# Designing a minibinder against a Stenotrophomonas DUF3106 protein

The target was a DUF3106 domain-containing protein from Stenotrophomonas, possibly just one domain of it. Its binding site was largely helical, mixing hydrophobic side chains with many arginines.

Target sequence: MGALGLNIPACAWEQLSEAQRESLLAPLRDRWNSADAGQRQRMLSHGQRWQTMSPEERDKARRGLRRFEHMSPEQREQARALFGQMRELPPAQRDALRERWSQMTPEQRKDWVRDNPPPAKPR

Starting binder, 68 residues: DEFVEGVVEEAVKIYEQSGDPEEVFKFFGILIDLMSPETKRRIKEALKESGRDDVLYAAETAFIMFDQ

Computed backbone of the complex, before any changes:
Amino acid sequence: MGALGLNIPACAWEQLSEAQRESLLAPLRDRWNSADAGQRQRMLSHGQRWQTMSPEERDKARRGLRRFEHMSPEQREQARALFGQMRELPPAQRDALRERWSQMTPEQRKDWVRDNPPPAKPR
Amino acid sequence: DEFVEGVVEEAVKIYEQSGDPEEVFKFFGILIDLMSPETKRRIKEALKESGRDDVLYAAETAFIMFDQ
Repeated sequence: MGALGLNIPACAWEQLSEAQRESLLAPLRDRWNSADAGQRQRMLSHGQRWQTMSPEERDKARRGLRRFEHMSPEQREQARALFGQMRELPPAQRDALRERWSQMTPEQRKDWVRDNPPPAKPR
Repeated sequence: DEFVEGVVEEAVKIYEQSGDPEEVFKFFGILIDLMSPETKRRIKEALKESGRDDVLYAAETAFIMFDQ
């Protein structure tokens, strides 16, 4: 457990040095200092909601974040294609697309994205 | 419901500040495991009633992608 034997991935926050904690927190501090008042209020509101979550709810949120961070380029393309179609479809057809998508195989989803490509990102 | 109202308010603020529907999609994807089917319905209804269709579309995309 000594300093050289510390397992950083398994280490609790309180076991980190002040320098290590500062290194992890500095990007957040810099984001806050560069944010306008509206951005700062949103950051505080997000933090307050996190503080009211139960341990189980926080676990689910952490899993959701990891799921998003590990999305493949293909999954991101699928999401962009779906979003593009959702913007064009009336409500009943949006519900129908959701149902169809849930029943598609991976190959059928690839075919659907080929036939319904995401719009070019406007710049 | 305080959770529903908080989610809707935050999603709208994210879109208004970023202009990027992927940031809204990310936000919903992070929280989707916390949402019952009733909660998702109420969020969609609140977004519909507010006239925030672009945020609604991003929420529906997240529900499709992660609701399994």

Nothing here was measured: every structure and every effect on binding was predicted. The binder met the target mainly through its helices 2 and 4. All mutations were in the binder, and each variant was built from and compared with the parent, the best design up to that point.

## p.Asp20Ser + p.Ile64Leu

Asp20, in a loop, had no stable partner, while Ile64 on helix 4 lay against target Leu82, Met86, Arg98 and Trp101. In predicted binding, the pair was neither a gain nor a loss, and the parent stayed.

Ser20 also found no partner. Leu64 kept the patch except for Trp101, and binder Thr61 lost target Phe83. A similar hydrophobic side chain seemed tolerable at position 64.

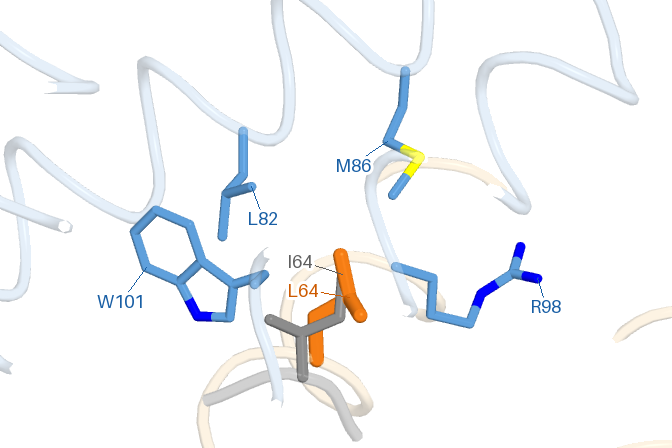
The p.Ile64Leu site with target Leu82, Met86, Arg98 and Trp101; close-ups show the old side chain in gray, the new in orange and target residues in blue. Throughout, dashed lines are the polar contacts of just the one model drawn; the discussion ignores those that don't recur across predictions.

## p.Lys26Glu + p.Ala58Phe + p.Ile64Leu

Lys26 on helix 2 touched target Phe68, Ala58 on helix 4 touched target Phe83, and Ile64 occupied the Met86 patch. When modeled, the combination appeared to impair binding and was dropped.

No reliable bound arrangement emerged. Since Leu64 had been tolerated, suspicion fell on the charge reversal at 26 or crowding by the ring at 58.

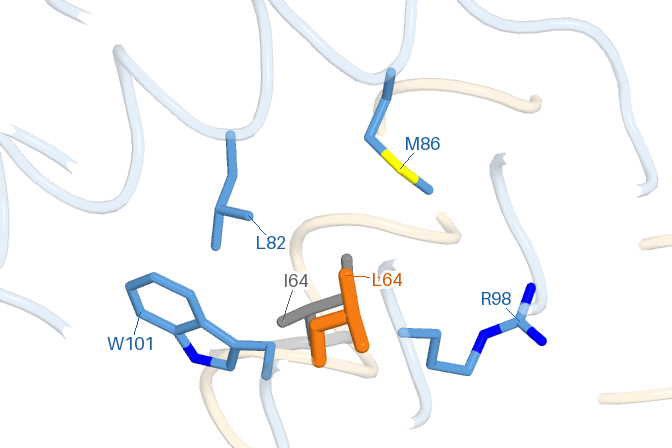
The p.Ile64Leu site with target Leu82, Met86, Arg98 and Trp101.

## p.Leu34Val

Leu34 on helix 2 reached target Met53, Glu57 and Lys60. For this variant, computed affinity held steady, and the parent was kept.

The shorter valine touched only Glu57, suggesting that the other contacts contributed little.

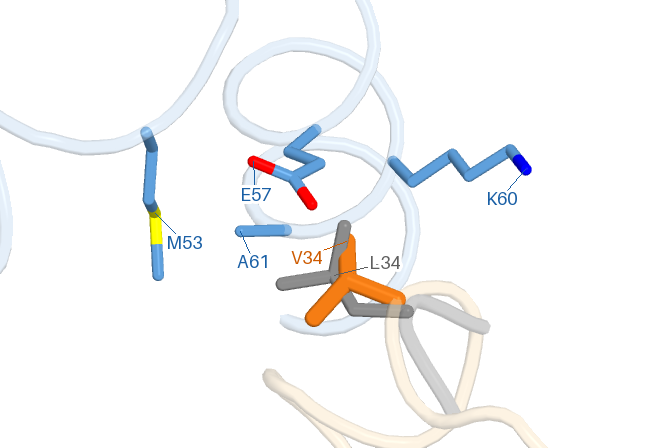
The p.Leu34Val site with target Met53, Glu57, Lys60 and Ala61.

## p.Glu10Leu + p.Tyr57Gln

Glu10 on helix 1 formed a salt bridge with target Arg49. Tyr57 on helix 4 rested among target Phe83, Met86, Arg87 and Arg94. Relative to the parent, the mutations weakened the predicted association and were discarded.

The binder could not be placed with confidence. Losing either the salt bridge or the broad aromatic surface could have been responsible.

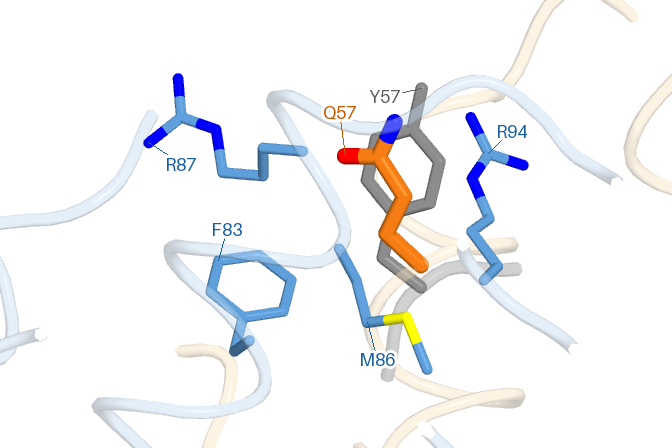
The p.Tyr57Gln site with target Phe83, Met86, Arg87 and Arg94.

## p.Gln17Glu + p.Asp54Glu

Gln17 on helix 1 grazed target Arg42, and Asp54 on helix 4 grazed target Phe83. Together, the changes increased the binder's expected affinity, making this the new parent.

Glu17 formed a salt bridge with target Arg42, and Glu54 with target Arg87. Added charge at 17 and longer reach at 54 plausibly suited these arginines, though neither mutation was tested alone.

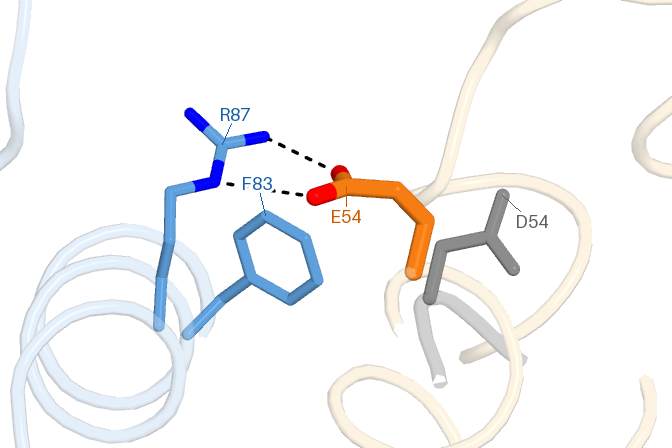
The p.Asp54Glu site with target Phe83 and Arg87.

## p.Gly29Ala

Gly29 on helix 2 made a backbone hydrogen bond to target Arg67. In predicted binding, alanine was a large improvement over the parent and was carried forward.

The hydrogen bond remained and no new contact appeared, so contacts did not explain the gain. Alanine favors helices far more than glycine does and may have steadied this binding helix.

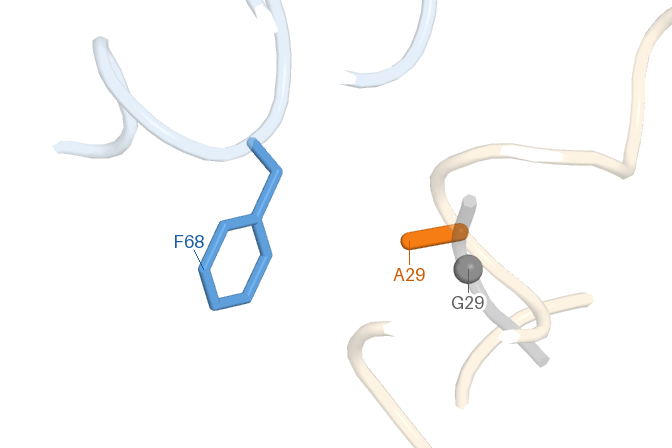
The p.Gly29Ala site with target Phe68.

## p.Ile30Ala

Ile30 on helix 2 nestled against target Ala61 and Leu65. The modeled mutation appeared to impair binding severely and was rejected.

Ala30 reached only Leu65, probably leaving a hydrophobic gap. New contacts elsewhere, binder Glu60 with target Met86 and binder Asp67 with target Arg98, did not compensate.

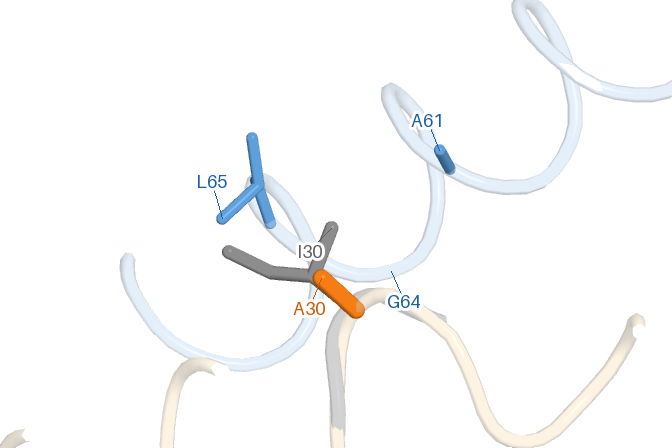
The p.Ile30Ala site with target Ala61, Gly64 and Leu65.

## p.Tyr57Lys

Tyr57 still lay among target Phe83, Met86, Arg87 and Arg94. For the lysine variant, predicted affinity declined sharply, so tyrosine stayed.

No dependable complex was obtained. Like glutamine earlier, lysine lacked a ring to cover this surface, and its positive charge was probably unwelcome between arginines.

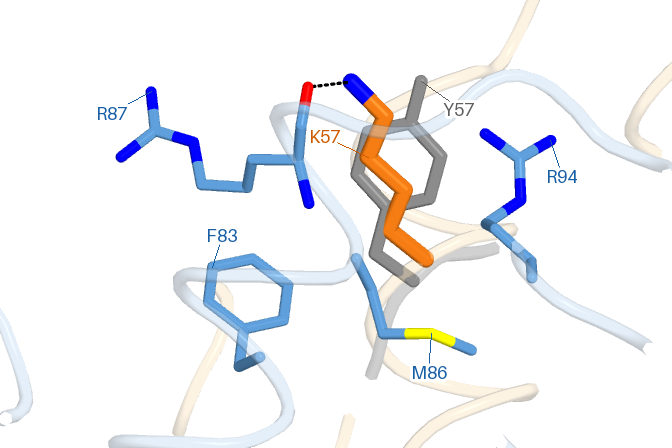
The p.Tyr57Lys site with target Phe83, Met86, Arg87 and Arg94.

## p.Lys13Glu + p.Glu16Lys + p.Leu31Asn

On helix 1, Lys13 brushed target Ser45 and Glu16 had no lasting partner. Leu31 on helix 2 just reached target Ala61. The mutations did not appreciably alter the computed association, and the parent remained.

Glu13 touched target Arg31, and binder Glu60 met target Met86, while Lys16 and Asn31 made no persistent contact. The mutated positions seemed peripheral.

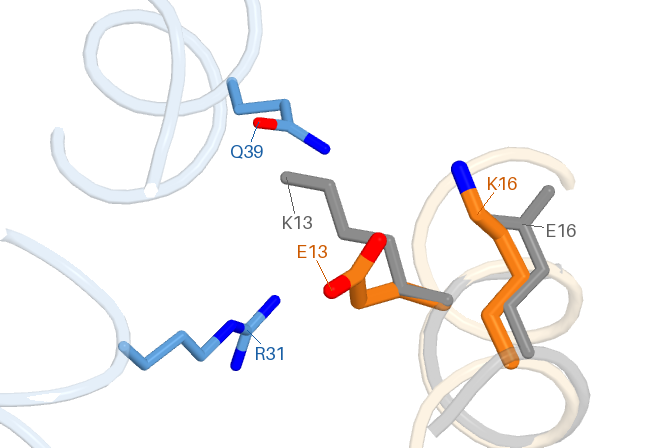
The p.Lys13Glu + p.Glu16Lys sites with target Arg31 and Gln39, with the old binder laid onto the new pose.

## p.Phe63Glu

Phe63 on helix 4 had no consistent contact with the target. The change left the binder's expected affinity about the same and was not retained.

Glu63 formed a salt bridge with target Arg98, and binder Leu34 touched target Met53. Exposed ion pairs compete with water, which may explain why this one added so little.

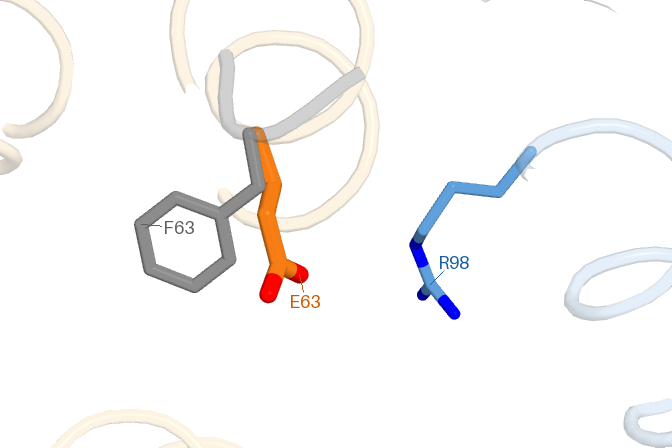
The p.Phe63Glu site with target Arg98.

## p.Glu17Ala + p.Ile30Glu + p.Phe66Lys

Glu17 paired with target Arg42, Ile30 touched target Ala61 and Leu65, and Phe66 on helix 4 leaned on target Arg67 and Met71. In predicted binding, this set was a large step backward and was abandoned.

No binding mode could be trusted. Charge at the hydrophobic position 30 was a likely cause, but the lost salt bridge and a lysine near target Arg67 could also have mattered.

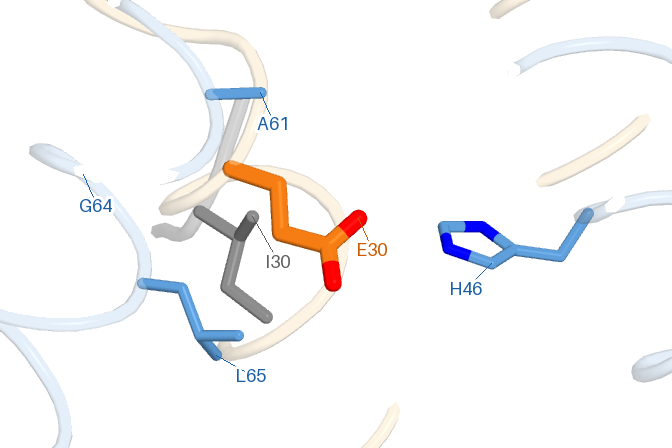
The p.Ile30Glu site with target His46, Ala61, Gly64 and Leu65.

## p.Glu17Asp + p.Ile30Val + p.Glu54Arg

Glu17 and Glu54 bridged to target Arg42 and Arg87, respectively, while Ile30 sat against target Ala61 and Leu65. In the model, the mutations appeared to impair binding, so the parent stood.

Asp17 and Val30 kept their partners. Arg54 put positive charge beside target Arg87, though it also hydrogen-bonded to the backbone of target Arg123. Repulsion, or a looser fit by valine, may have outweighed this and other gains along helix 4.

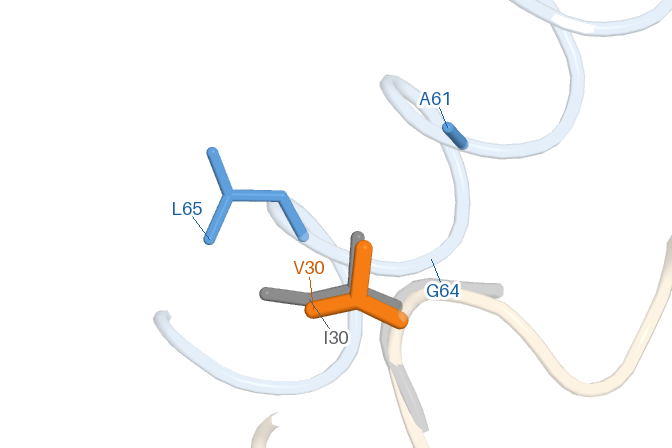
The p.Ile30Val site with target Ala61, Gly64 and Leu65.

## p.Glu10Arg + p.Glu54Ile

In this parent, Glu10 only skimmed target Ser45 and His46, while Glu54 paired with target Arg87. The variant's computed affinity held steady, and it was not adopted.

Arg10 had no stable partner, and Ile54 lay against Arg87. Nonpolar contact with the arginine may have substituted for the salt bridge, which was apparently dispensable.

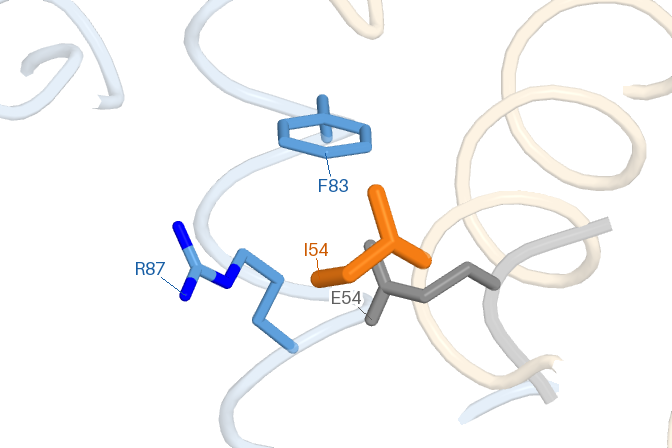
The p.Glu54Ile site with target Phe83 and Arg87.

## p.Phe25Ile

Phe25 on helix 2 fitted among target Phe68, Met71 and Ala79. Relative to the parent, isoleucine greatly weakened the predicted association and was rejected.

Ile25 retained only Ala79. Its short, branched side chain probably could neither fill the ring's space nor reach an alternative surface.

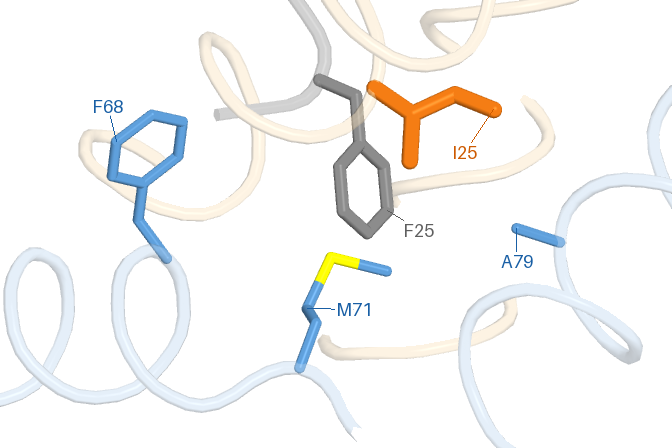
The p.Phe25Ile site with target Phe68, Met71 and Ala79.

## p.Gly19Tyr + p.Leu31Glu + p.Ile64Phe

Gly19, in a loop, had no regular partner, Leu31 grazed target Ala61, and Ile64 touched target Met86, Arg98 and Trp101. The changes decreased the binder's expected affinity and were set aside.

Tyr19 found no partner, while Glu31 bridged to target Arg49. Phe64 gained target Leu82 and Leu97 but lost Trp101. These contacts did not explain the decline; a poorly fitting ring or loss of the loop's glycine might have contributed.

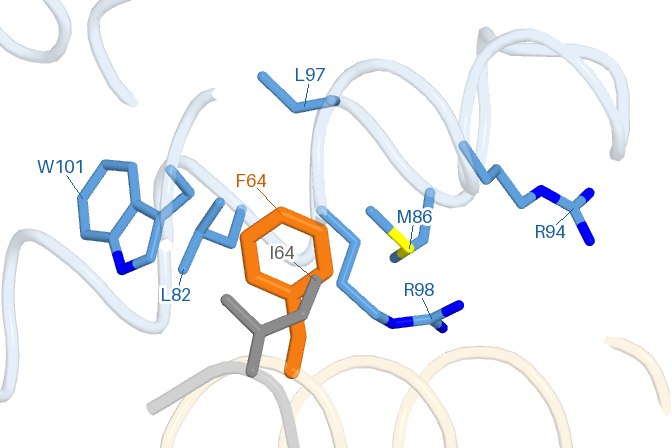
The p.Ile64Phe site with target Leu82, Met86, Arg94, Leu97, Arg98 and Trp101.

## p.Phe25Met + p.Leu31Asn

Phe25 contacted target Phe68, Met71 and Ala79, and Leu31 lay at the fringe near target Ala61. In predicted binding, the pair was neither a gain nor a loss, leaving the parent in place.

Met25 shifted to target Phe83, and Asn31 brushed target Arg49. Binder Ala29 traded its hydrogen bond for contact with target Phe68. Unlike isoleucine, the long, flexible methionine apparently allowed another way to fill the interface.

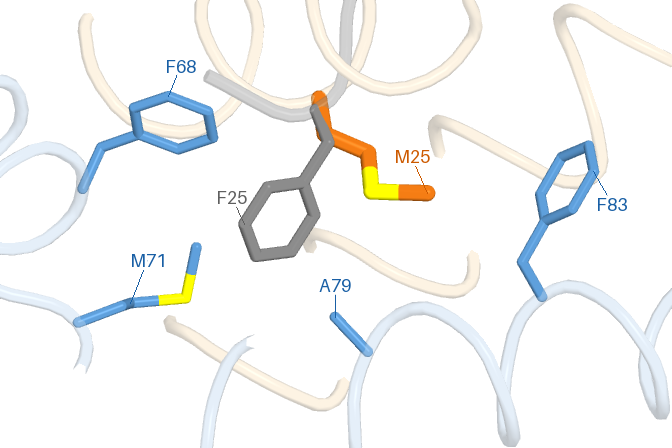
The p.Phe25Met site with target Phe68, Met71, Ala79 and Phe83.

## p.Lys40Leu + p.Ala58Val + p.Phe63Glu

Lys40 on helix 3 and Phe63 had no sustained target contacts, while Ala58 touched target Phe83. When modeled, the combination appeared to enhance binding, and it was kept.

Leu40 made no contact, Val58 lay against Phe83, and Glu63 both touched and bridged to target Arg98. Binder Ala29 also gained target Phe68. Since Glu63 alone had been neutral, a snugger fit at 58 was plausible, but an indirect effect of Leu40 or a joint effect remained possible.

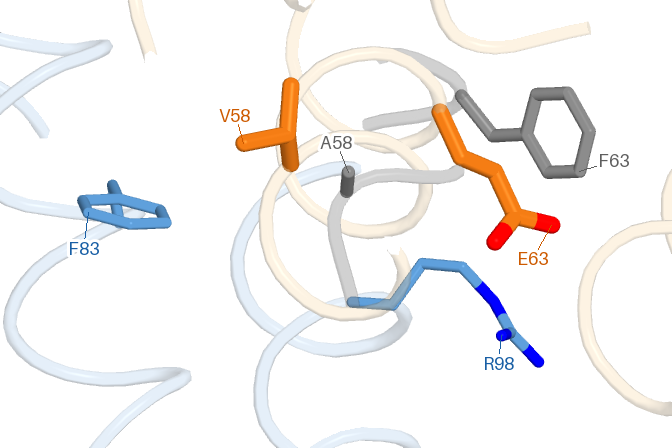
The p.Ala58Val + p.Phe63Glu sites with target Phe83 and Arg98.

## The final design

This last variant was the best overall, with a confidently modeled interface and far better predicted binding than the start. It carried p.Gln17Glu + p.Gly29Ala + p.Lys40Leu + p.Asp54Glu + p.Ala58Val + p.Phe63Glu, although the Glu17 salt bridge was absent from its model.

Final sequence: DEFVEGVVEEAVKIYEESGDPEEVFKFFAILIDLMSPETLRRIKEALKESGRDEVLYVAETAEIMFDQ

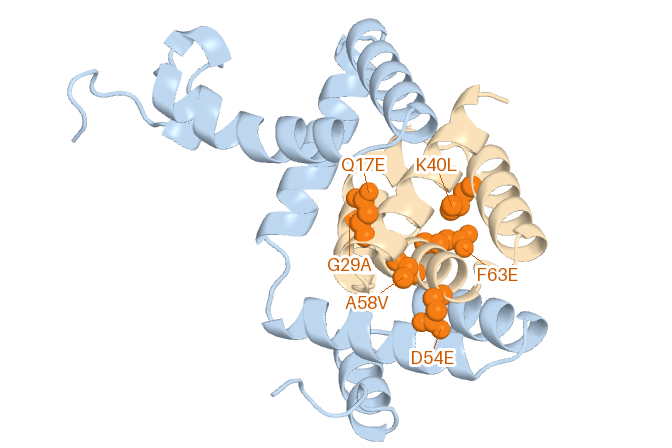
The final complex, with the target in pale blue, the binder in pale orange and side chains that differ from the start as orange spheres.

## What the target wanted from a binder

The predictions favored well-fitted hydrophobic side chains on binder helices 2 and 4. Helix 2 did best with alanine at 29, isoleucine at 30 against target Ala61 and Leu65, and phenylalanine at 25, where methionine also seemed acceptable. Helix 4 did best with tyrosine at 57 and valine at 58 beside target Phe83, and isoleucine or leucine at 64 against target Met86.

Around this core, the models favored glutamates at binder positions 54, 60 and 63, facing target Arg87, Arg94 and Arg98, though an extra salt bridge did not guarantee a gain. The clearest things to avoid were alanine at 30, isoleucine at 25 and lysine at 57. Charge at 30, arginine at 54 and phenylalanine at 58 or 64 were also suspect, but were tested only alongside other mutations.